# Shaping a nanobody against ribosomal protein uL23

How does a binder cover a surface where oily side chains sit among charges of both signs? That is the problem at this site on the large ribosomal subunit protein uL23. Isoleucines and phenylalanines lie beside arginines and acidic residues, spread over helices, strands and loops, and any polar group that loses its water needs a new partner.

The target sequence is: MDARDIIRRPIITEASMAQTERKRYVFEVDTRATKPEIKKAIEEIFEVKVSGLNTANVRGKKKRQGRYVGYTRKLKKATVTLSKDSKDIQIFNEG

The starting nanobody (VHH) is: QVQLQESGGGLVQAGGSLRLSCAASGRIISIAIWGWYRQAPGKERELVATIILDDYIEYADSVRGRFTIARDNAKNTVYLQMNSLNPEDTAVYYCNARAKAYGATRYSNYWGQGTQVTVSS

A model of the two together, with the target as the first chain:
């Protein structure tokens, strides 16, 4: 599985942006991806060194629009911690 | 082999607009990051705008609200719409892509040769 197929998109929230000061970054990843695959993919795409990795599966949320009920899609979150010696991922930095 | 070619630069009066284009040629498996950078004389190259994973877009503070980055994946092309230009925007603008070429085992950084943008007062 190619690195770009594993790392889907960055997850940008107030909480995730606050974590970047501690070299932590949150991504949506392929639900089938393993921690070693995610680590390798992040290091390859962003040219960084990963020291820690946590994943969580996120259940789809119930949504209501009028009398219609649906669910948001299920996703897998990866919280990536970069080593002290690594450069930052510039996703969340001011230019 | 991947090659990037910028176009659309030129001379424009302050307050004017330009649209830069950058086309990636060659056999490309995927592009993870698009970037526009600029370098004014005597200054270091700086990031202007980027698209990360076809989803997240970020701008330098000096151009936010005036510049818009966009991509066309079918053409392997990235654009920079530059509005409300001022003389401080004068620079050579470079396209960058973090991409994986066909036959390659890993992603590499590719750079264009640059296109001059000159903003007169």
């Amino acid at each position: 599985m190619d690195a770009r197929d594993i790392i889907r998109r960055p997850i940008i929230t107030e909480a995730s942006m606050a974590q970047t000061e501690r070299k932590r970054y949150v991504f949506e990843v392929d639900t089938r991806a393993t921690k070693p695959e995610i680590k390798k993919a992040i290091e390859e795409i962003f040219e960084v060194k990963v020291s820690g990795l946590n994943t969580a599966n996120v259940r789809g949320k119930k949504k209501r629009q009028g009398r219609y009920v649906g669910y948001t899609r299920k996703l897998k979150k990866a919280t990536v911690t970069l080593s002290k010696d690594s450069k930052d991922i510039q996703i969340f930095n001011e230019g | 082999q991947v090659q990037l070619q910028e176009s659309g630069g030129g001379l424009v009066q302050a307050g004017g607009s330009l649209r830069l284009s950058c086309a990636a040629s060659g056999r490309i498996i995927s592009i993870a990051i698009w970037g526009w950078y600029r370098q004014a004389p005597g200054k270091e190259r700086e990031l202007v705008a980027t698209i990360i994973l076809d989803d997240y877009i970020e701008y330098a503070d000096s151009v936010r609200g005036r510049f818009t980055i966009a991509r066309d994946n079918a053409k392997n092309t990235v654009y920079l719409q530059m509005n409300s230009l001022n003389p401080e925007d004068t620079a050579v603008y470079y396209c960058n892509a973090r991409a994986k070429a066909y036959g390659a085992t890993r992603y590499s950084n590719y750079w264009g040769q640059g296109t001059q943008v000159t903003v007169s007062s």

All structures and effects on binding described here come from computation, and none has been measured. Residues are numbered sequentially along each chain, not by an antibody scheme. Each design makes one swap in the running best, which is at first the starting nanobody.

## 1. Tyr56Phe

In the binder's CDR2 loop, Tyr56 rests against the target's Pro10, Ile12 and Ile91 and hydrogen-bonds to the Ile91 backbone. What happens when Tyr56Phe removes its hydroxyl?

Predicted binding is essentially unchanged, and tyrosine stays. Phenylalanine loses Ile91 but still covers Pro10 and Ile12, which suggests that the ring matters more than the hydrogen bond.

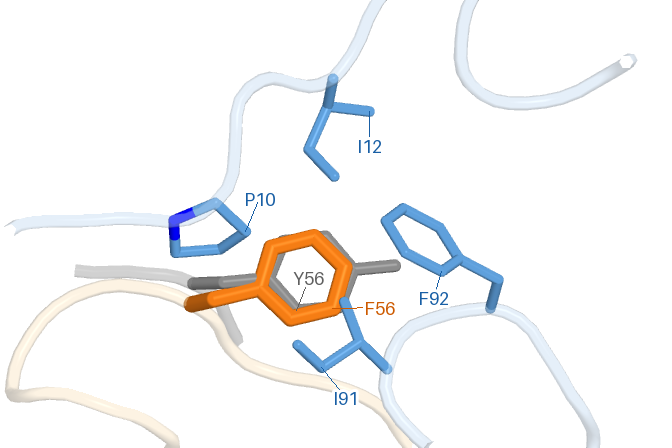
Tyr56Phe is shown with the old side chain in gray, the new one in orange, and the target's Pro10, Ile12, Ile91 and Phe92 in blue. Dashes in these pictures mark polar contacts in a single prediction; the text counts only contacts that most of the models share.

## 2. Tyr107Trp

Tyr107, in CDR3, hydrogen-bonds to the target's Asp2 and lies against Glu44, to which its backbone also bonds. How does the larger ring of Tyr107Trp fare?

The swap is predicted to be neutral and is not kept. Tryptophan gives up both hydrogen bonds and spreads over the target's Ala3, Arg4, Glu44 and Ile45, so broader contact may offset the loss.

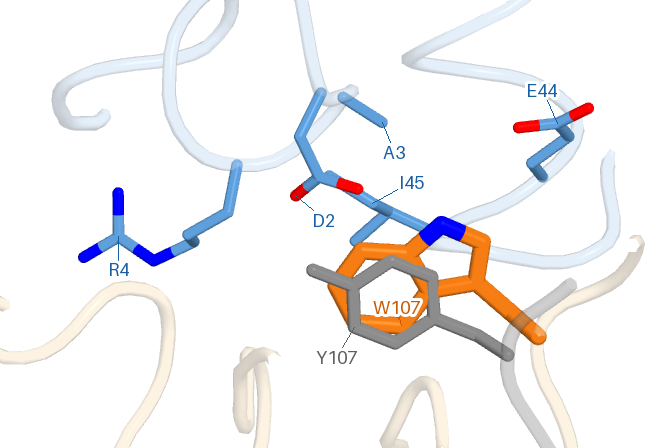
Tyr107Trp appears with the target's Asp2, Ala3, Arg4, Glu44 and Ile45.

## 3. Leu53Ile

Leu53 of CDR2 nestles among the target's Arg4, Arg8, Arg9, Pro10 and Phe27, its backbone hydrogen-bonded to Arg4. What comes of moving one methyl group, as Leu53Ile does?

Computed binding goes down, so leucine stays. Isoleucine keeps the backbone bond and touches the target's Arg4, Ile7 and Arg8, but misses Arg9, Pro10 and Phe27. Branching next to the backbone probably fits this hollow less well.

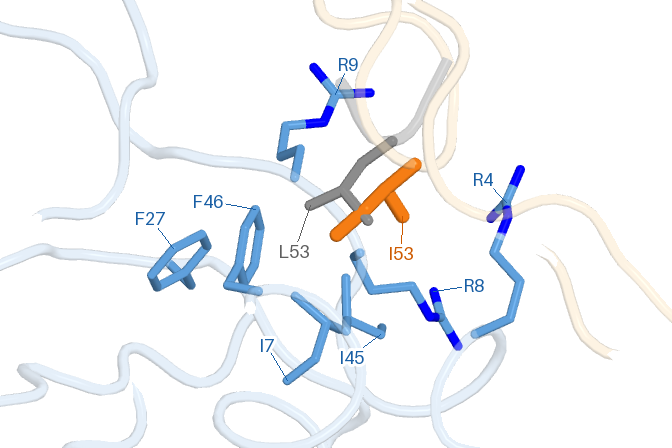
Leu53Ile is drawn among target residues including Arg4, Ile7, Arg8, Arg9 and Phe27.

## 4. Leu53Val

The same leucine reaches from the target's Arg4 across to Phe27. How does the smaller side chain of Leu53Val compare?

It is disfavored by the calculation and set aside. Valine retains the backbone bond to Arg4, but otherwise meets only the target's Ile7 and Arg8. It seems too short to fill the space.

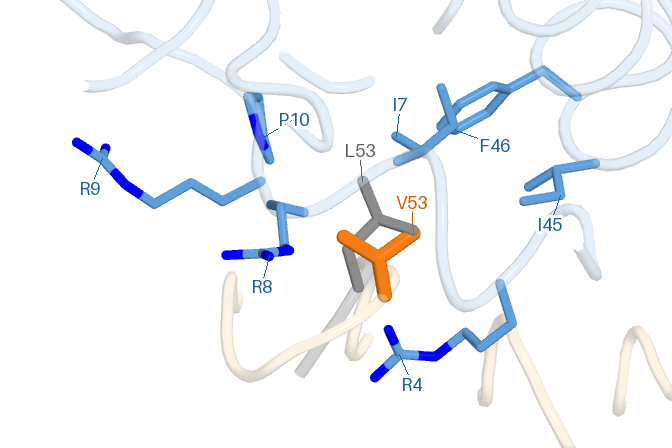
Leu53Val is shown near the target's Arg4, Ile7, Arg8, Arg9 and Pro10.

## 5. Leu53Thr

What if Leu53Thr brings a hydroxyl to the spot where leucine meets the target's arginines, Pro10 and Phe27?

Predicted binding is greatly reduced, and the swap is dropped. This design cannot be placed reliably on the target, so its contacts are unknown. Threonine has valine's shape with added polarity, which plausibly compounds a poor fit.

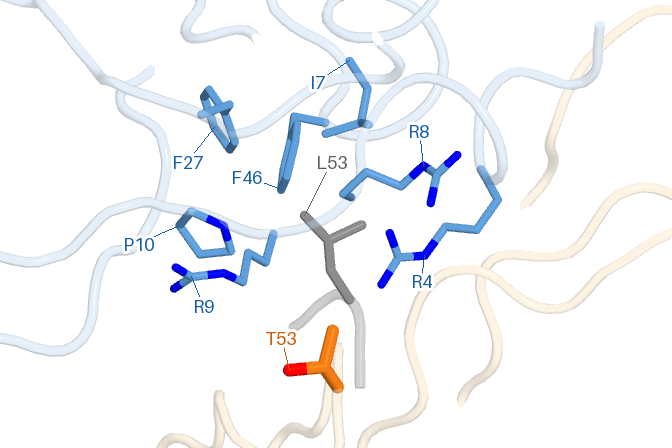
Leu53Thr appears with target residues including Arg4, Arg9, Pro10 and Phe27.

## 6. Lys100Arg

Lys100 of CDR3 forms a salt bridge with the target's Asp2. Does Lys100Arg, which keeps the charge, make a difference?

Computed binding goes up, and this design becomes the running best. The salt bridge persists, and the binder's Tyr107 now also leans on Asp2. Arginine's flat guanidinium may hold the carboxylate in a better position, though such similar contacts leave the cause uncertain.

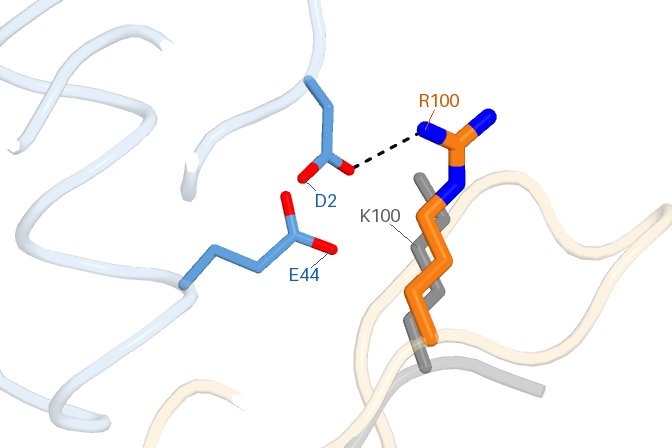
Lys100Arg is drawn with the target's Asp2 and Glu44.

## 7. Tyr107Glu

The binder's Tyr107 now touches and hydrogen-bonds to both Asp2 and Glu44 of the target. What does Tyr107Glu do here?

It is predicted to be strongly deleterious and is discarded. Glutamate contacts the target's Glu44 and Ile45, with its negative charge close to Asp2. Losing the aromatic ring is a likely cost, and repulsion may add to it.

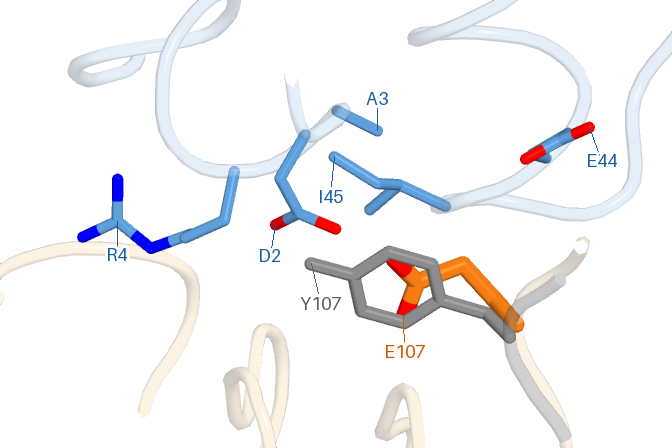
Tyr107Glu is shown beside the target's Asp2, Ala3, Arg4, Glu44 and Ile45.

## 8. Ser30Tyr

Ser30, in CDR1, sits against the target's Arg4. What follows when Ser30Tyr puts a large ring there?

Predicted binding is reduced, and serine remains. Tyrosine still touches Arg4, but the binder's Leu53 loses its hold on that arginine and Asp54 loses its salt bridge to it. Both make new contacts with the target's Arg8, so the added bulk appears to rearrange its neighbors.

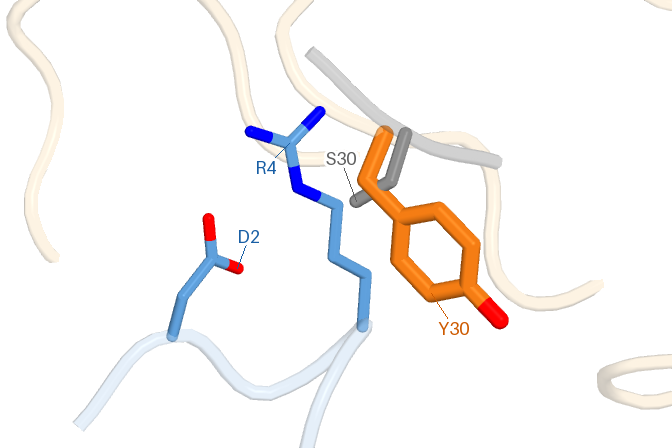
Ser30Tyr appears with the target's Asp2 and Arg4.

## 9. Glu58His

Glu58 of CDR2 only grazes Phe92 and Asn93 in the target's C-terminal tail. How does Glu58His fare?

The calculation favors it, and it joins Arg100 in the running best. Histidine lies against the target's Gln90 and Asn93 and hydrogen-bonds to the latter, while the binder's framework Arg64 reaches the target's Glu94. A largely uncharged hydrogen-bonding group probably suits this acidic tail better than a carboxylate does.

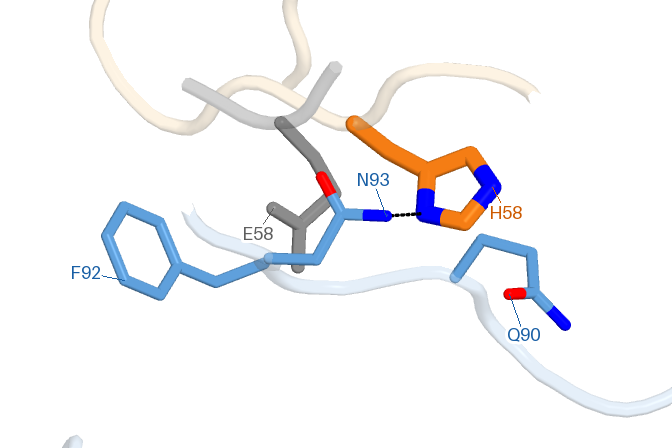
Glu58His is drawn with the target's Gln90, Phe92 and Asn93.

## 10. Ile52Met

Ile52 of CDR2 touches two hydrophobic target residues, Phe46 and Ile91. What is the effect of the longer, unbranched chain of Ile52Met?

Computed binding goes down, so isoleucine stays. Methionine meets the same pair, though the binder's Arg64 loses the target's Glu94. The local contacts do not explain the result; one possibility is the cost of ordering a more flexible side chain.

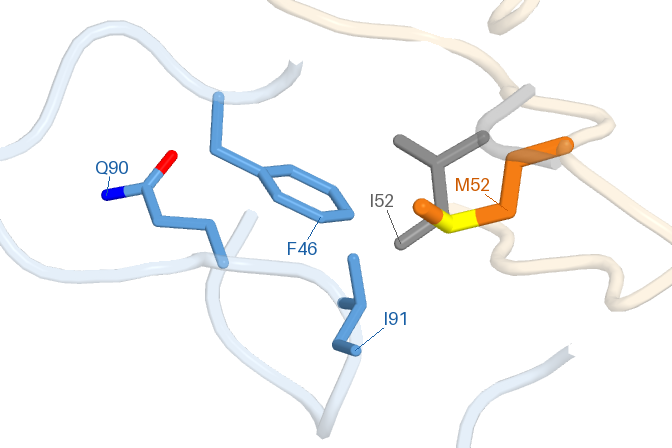
Ile52Met is shown with the target's Phe46, Gln90 and Ile91.

## 11. Tyr56Asp

In the running best, Tyr56 lies across the target's Arg9, Pro10 and Ile12. What happens when Tyr56Asp sets a negative charge near that arginine?

Predicted binding is sharply reduced, and the swap is rejected. No dependable model of the complex emerges. A short, charged side chain presumably cannot cover the nonpolar patch as tyrosine and phenylalanine do.

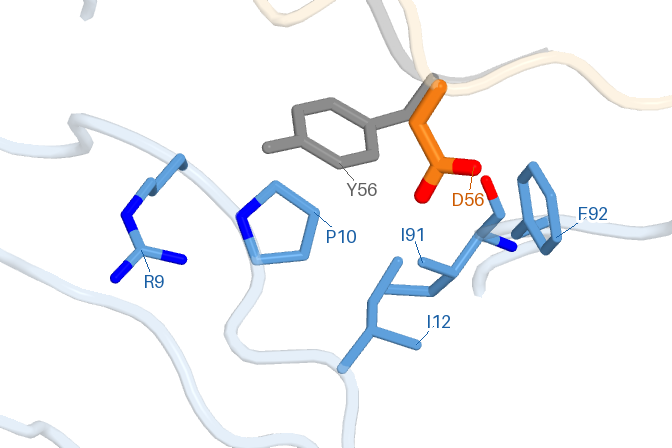
Tyr56Asp is laid onto the earlier design's pose, beside the target's Arg9, Pro10, Ile12, Ile91 and Phe92.

## 12. His58Asn

The binder's His58 contacts the target's Gln90 and hydrogen-bonds to Asn93. How does an amide compare, in His58Asn?

The change is predicted to be neutral, and histidine stays. Asparagine hydrogen-bonds to the target's backbone at Gln90, Ile91 and Asn93 and touches Phe92. The tail thus seems to accept more than one uncharged polar partner.

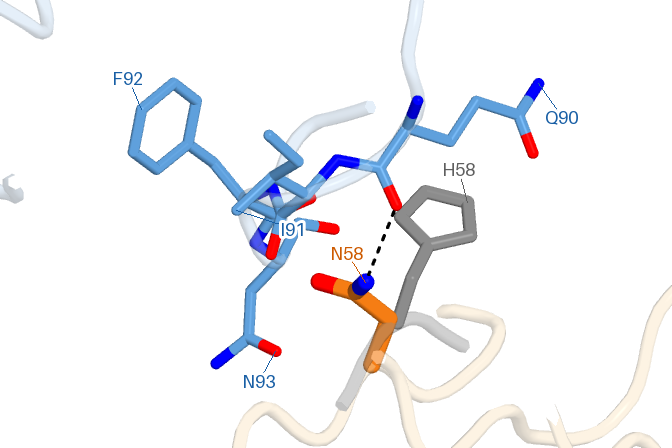
His58Asn appears with the target's Gln90, Ile91, Phe92 and Asn93.

## 13. Tyr56Glu

Glutamate reaches one carbon farther than aspartate. What does Tyr56Glu do where tyrosine covers the target's Arg9, Pro10 and Ile12?

The calculation strongly disfavors it, and tyrosine is retained. The binder shifts, and Glu56 lands on the target's Thr13 and Glu14, bonding to the Glu14 backbone close to a like charge. Some tail contacts are lost too, suggesting that the ring helps hold the whole binder in place.

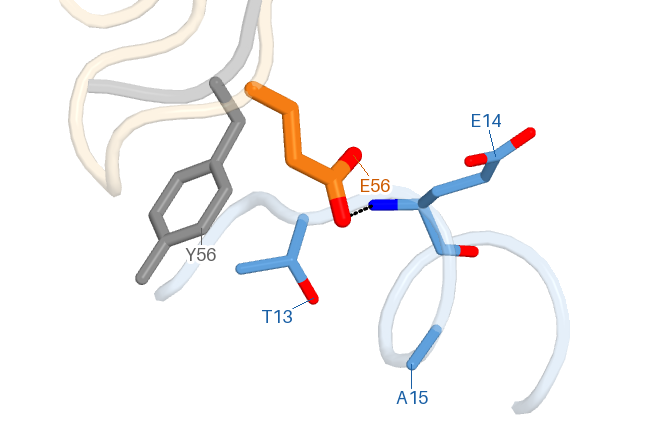
Tyr56Glu is shown with the old binder laid onto the new pose, near the target's Thr13, Glu14 and Ala15.

## 14. Ile57Pro

Ile57 of CDR2 makes only glancing contact with the target's Ile91, Phe92 and Asn93. What does Ile57Pro bring?

Predicted binding is improved, making this the running best. Proline rests on Phe92 and forms a backbone-to-backbone hydrogen bond with Asn93, and the binder's His58 also gains Phe92. Replacing isoleucine may let this stretch of backbone settle closer to the tail.

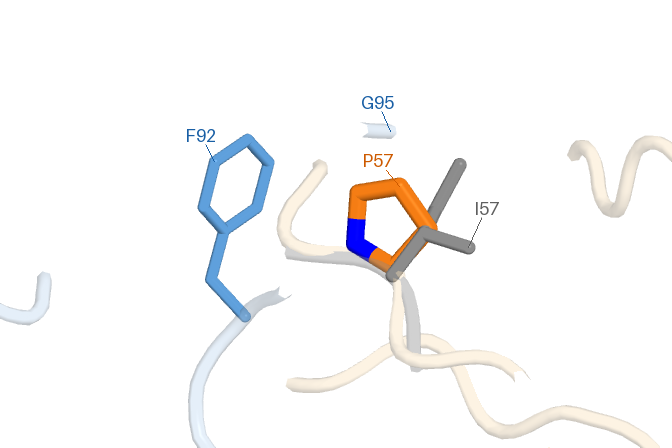
Ile57Pro is drawn with the target's Phe92 and Gly95.

## 15. Asp54Glu

Asp54 of CDR2 forms a salt bridge with the target's Arg4. Does the extra carbon of Asp54Glu matter?

Computed binding holds about level, and aspartate stays. Glutamate hardly reaches Arg4, while the binder's Leu53 picks up the target's Phe27 and Phe46. Perhaps the salt bridge contributes little, or the new contacts compensate.

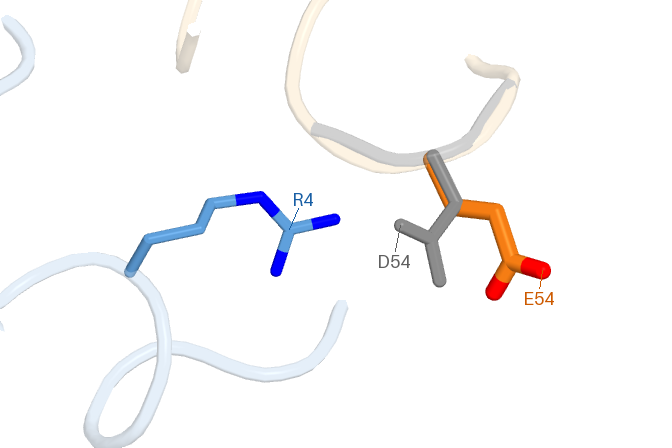
Asp54Glu appears beside the target's Arg4.

## 16. Tyr59His

Tyr59 of CDR2 touches the target's Gly95 and uses its backbone to hydrogen-bond to Asn93. How does the smaller ring of Tyr59His fare?

The calculation shows no clear preference, so tyrosine remains. Histidine loses Gly95 but keeps the bond to Asn93, which suggests that this position works mainly through its backbone.

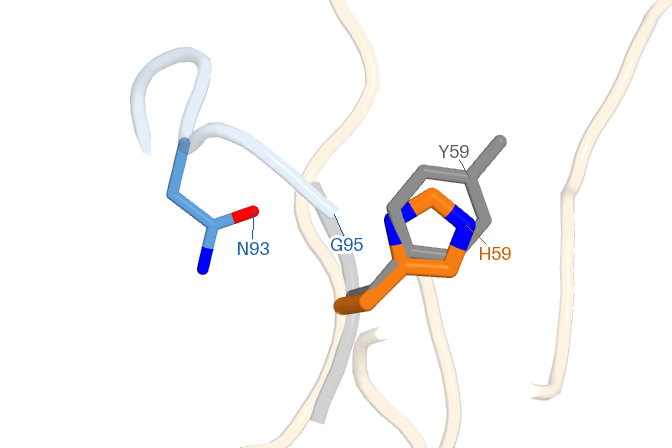
Tyr59His is shown with the target's Asn93 and Gly95.

## 17. Tyr107Lys

The binder's Tyr107 touches and hydrogen-bonds to two target acids, Asp2 and Glu44. What if Tyr107Lys offers them a positive charge?

Computed binding goes down steeply, and the swap is dropped. The modelled placement is too uncertain for contacts to be read. Since both charges fare badly here while tryptophan is tolerated, a broad aromatic surface is probably what counts.

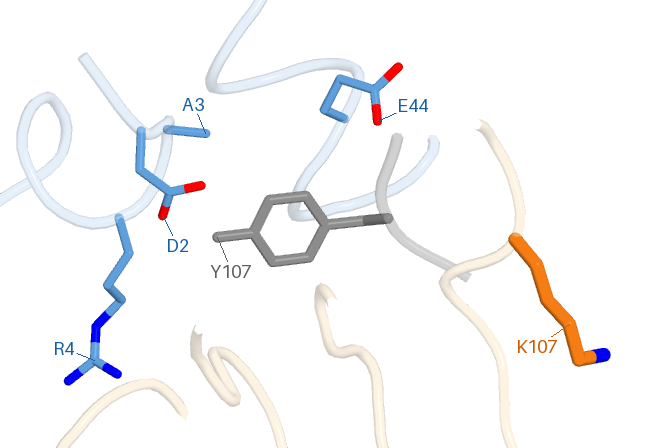
Tyr107Lys is laid onto the earlier design's pose, with the target's Asp2, Ala3, Arg4 and Glu44.

## 18. Tyr59Leu

Tyr59Leu removes the aromatic ring from the binder residue that meets the target's Gly95 and Asn93. What is the result?

Predicted binding is about unchanged, and the running best stands. Like histidine, leucine loses Gly95 and preserves the backbone bond to Asn93, again pointing to a minor role for the side chain. The binder's Arg64 also gains a bond to the Asn93 backbone.

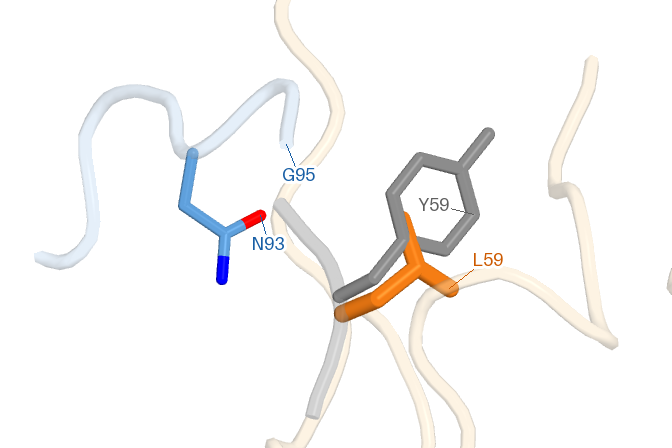
Tyr59Leu is drawn with the target's Asn93 and Gly95.

## 19. Pro57Gln

The binder's Pro57 sits on the target's Phe92 and pairs its backbone with that of Asn93. What happens when Pro57Gln exchanges the rigid ring for a flexible chain?

The swap is predicted to be neutral, and proline stays. Glutamine loses Phe92 but retains the backbone bond. The earlier gain over isoleucine may therefore owe more to that bond than to proline's rigidity.

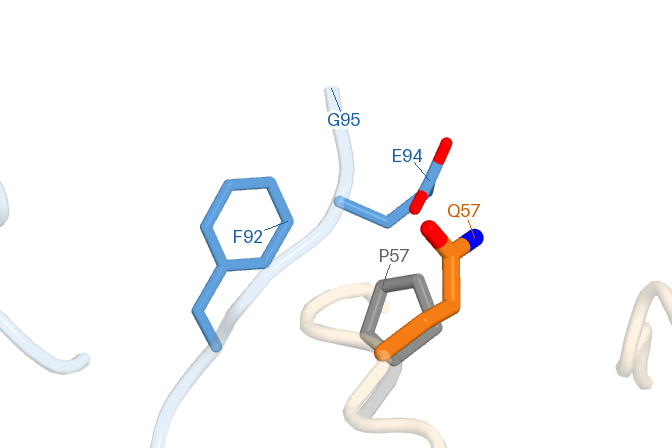
Pro57Gln appears with the target's Phe92, Glu94 and Gly95.

## What this target wants

The best design overall is design 14, which carries Lys100Arg, Glu58His and Ile57Pro. Its predicted binding is greatly improved over the start, and its interface is modelled with confidence.

Its sequence is: QVQLQESGGGLVQAGGSLRLSCAASGRIISIAIWGWYRQAPGKERELVATIILDDYPHYADSVRGRFTIARDNAKNTVYLQMNSLNPEDTAVYYCNARARAYGATRYSNYWGQGTQVTVSS

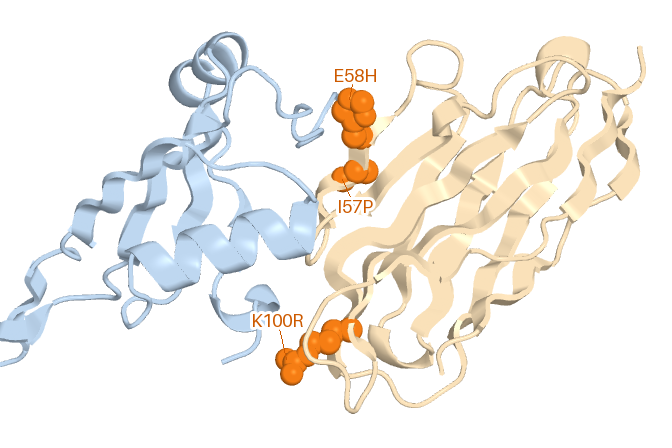
The whole final complex is shown with the target in pale blue, the binder in pale orange, and the side chains that differ from the start as orange spheres.

The predictions favor a well-fitted nonpolar center in the binder's CDR2. That means isoleucine at 52 against the target's Phe46 and Ile91, leucine at 53 beside Arg4 and Arg9, and an aromatic ring at 56 over Pro10 and Ile12.

Along the target's tail, they favor hydrogen bonds. Histidine or asparagine serves at binder position 58, and proline or glutamine at 57 allows a backbone bond to the target's Asn93. Position 59 also bonds through its backbone and tolerates different side chains.

Near the target's Asp2 and Glu44, they favor arginine at binder position 100 and an aromatic residue at 107. The binder's Arg98 and Asn109 engage the target's Glu47 as well, but no swap tests their importance.

What the calculations advise against in the binder is a charged residue in place of the ring at 107, an acid at 56 or 58, branching next to the backbone at 53, methionine at 52, and a bulky ring at 30. Even beside an oppositely charged target residue, a charge is predicted to be a poor substitute for a ring that fits.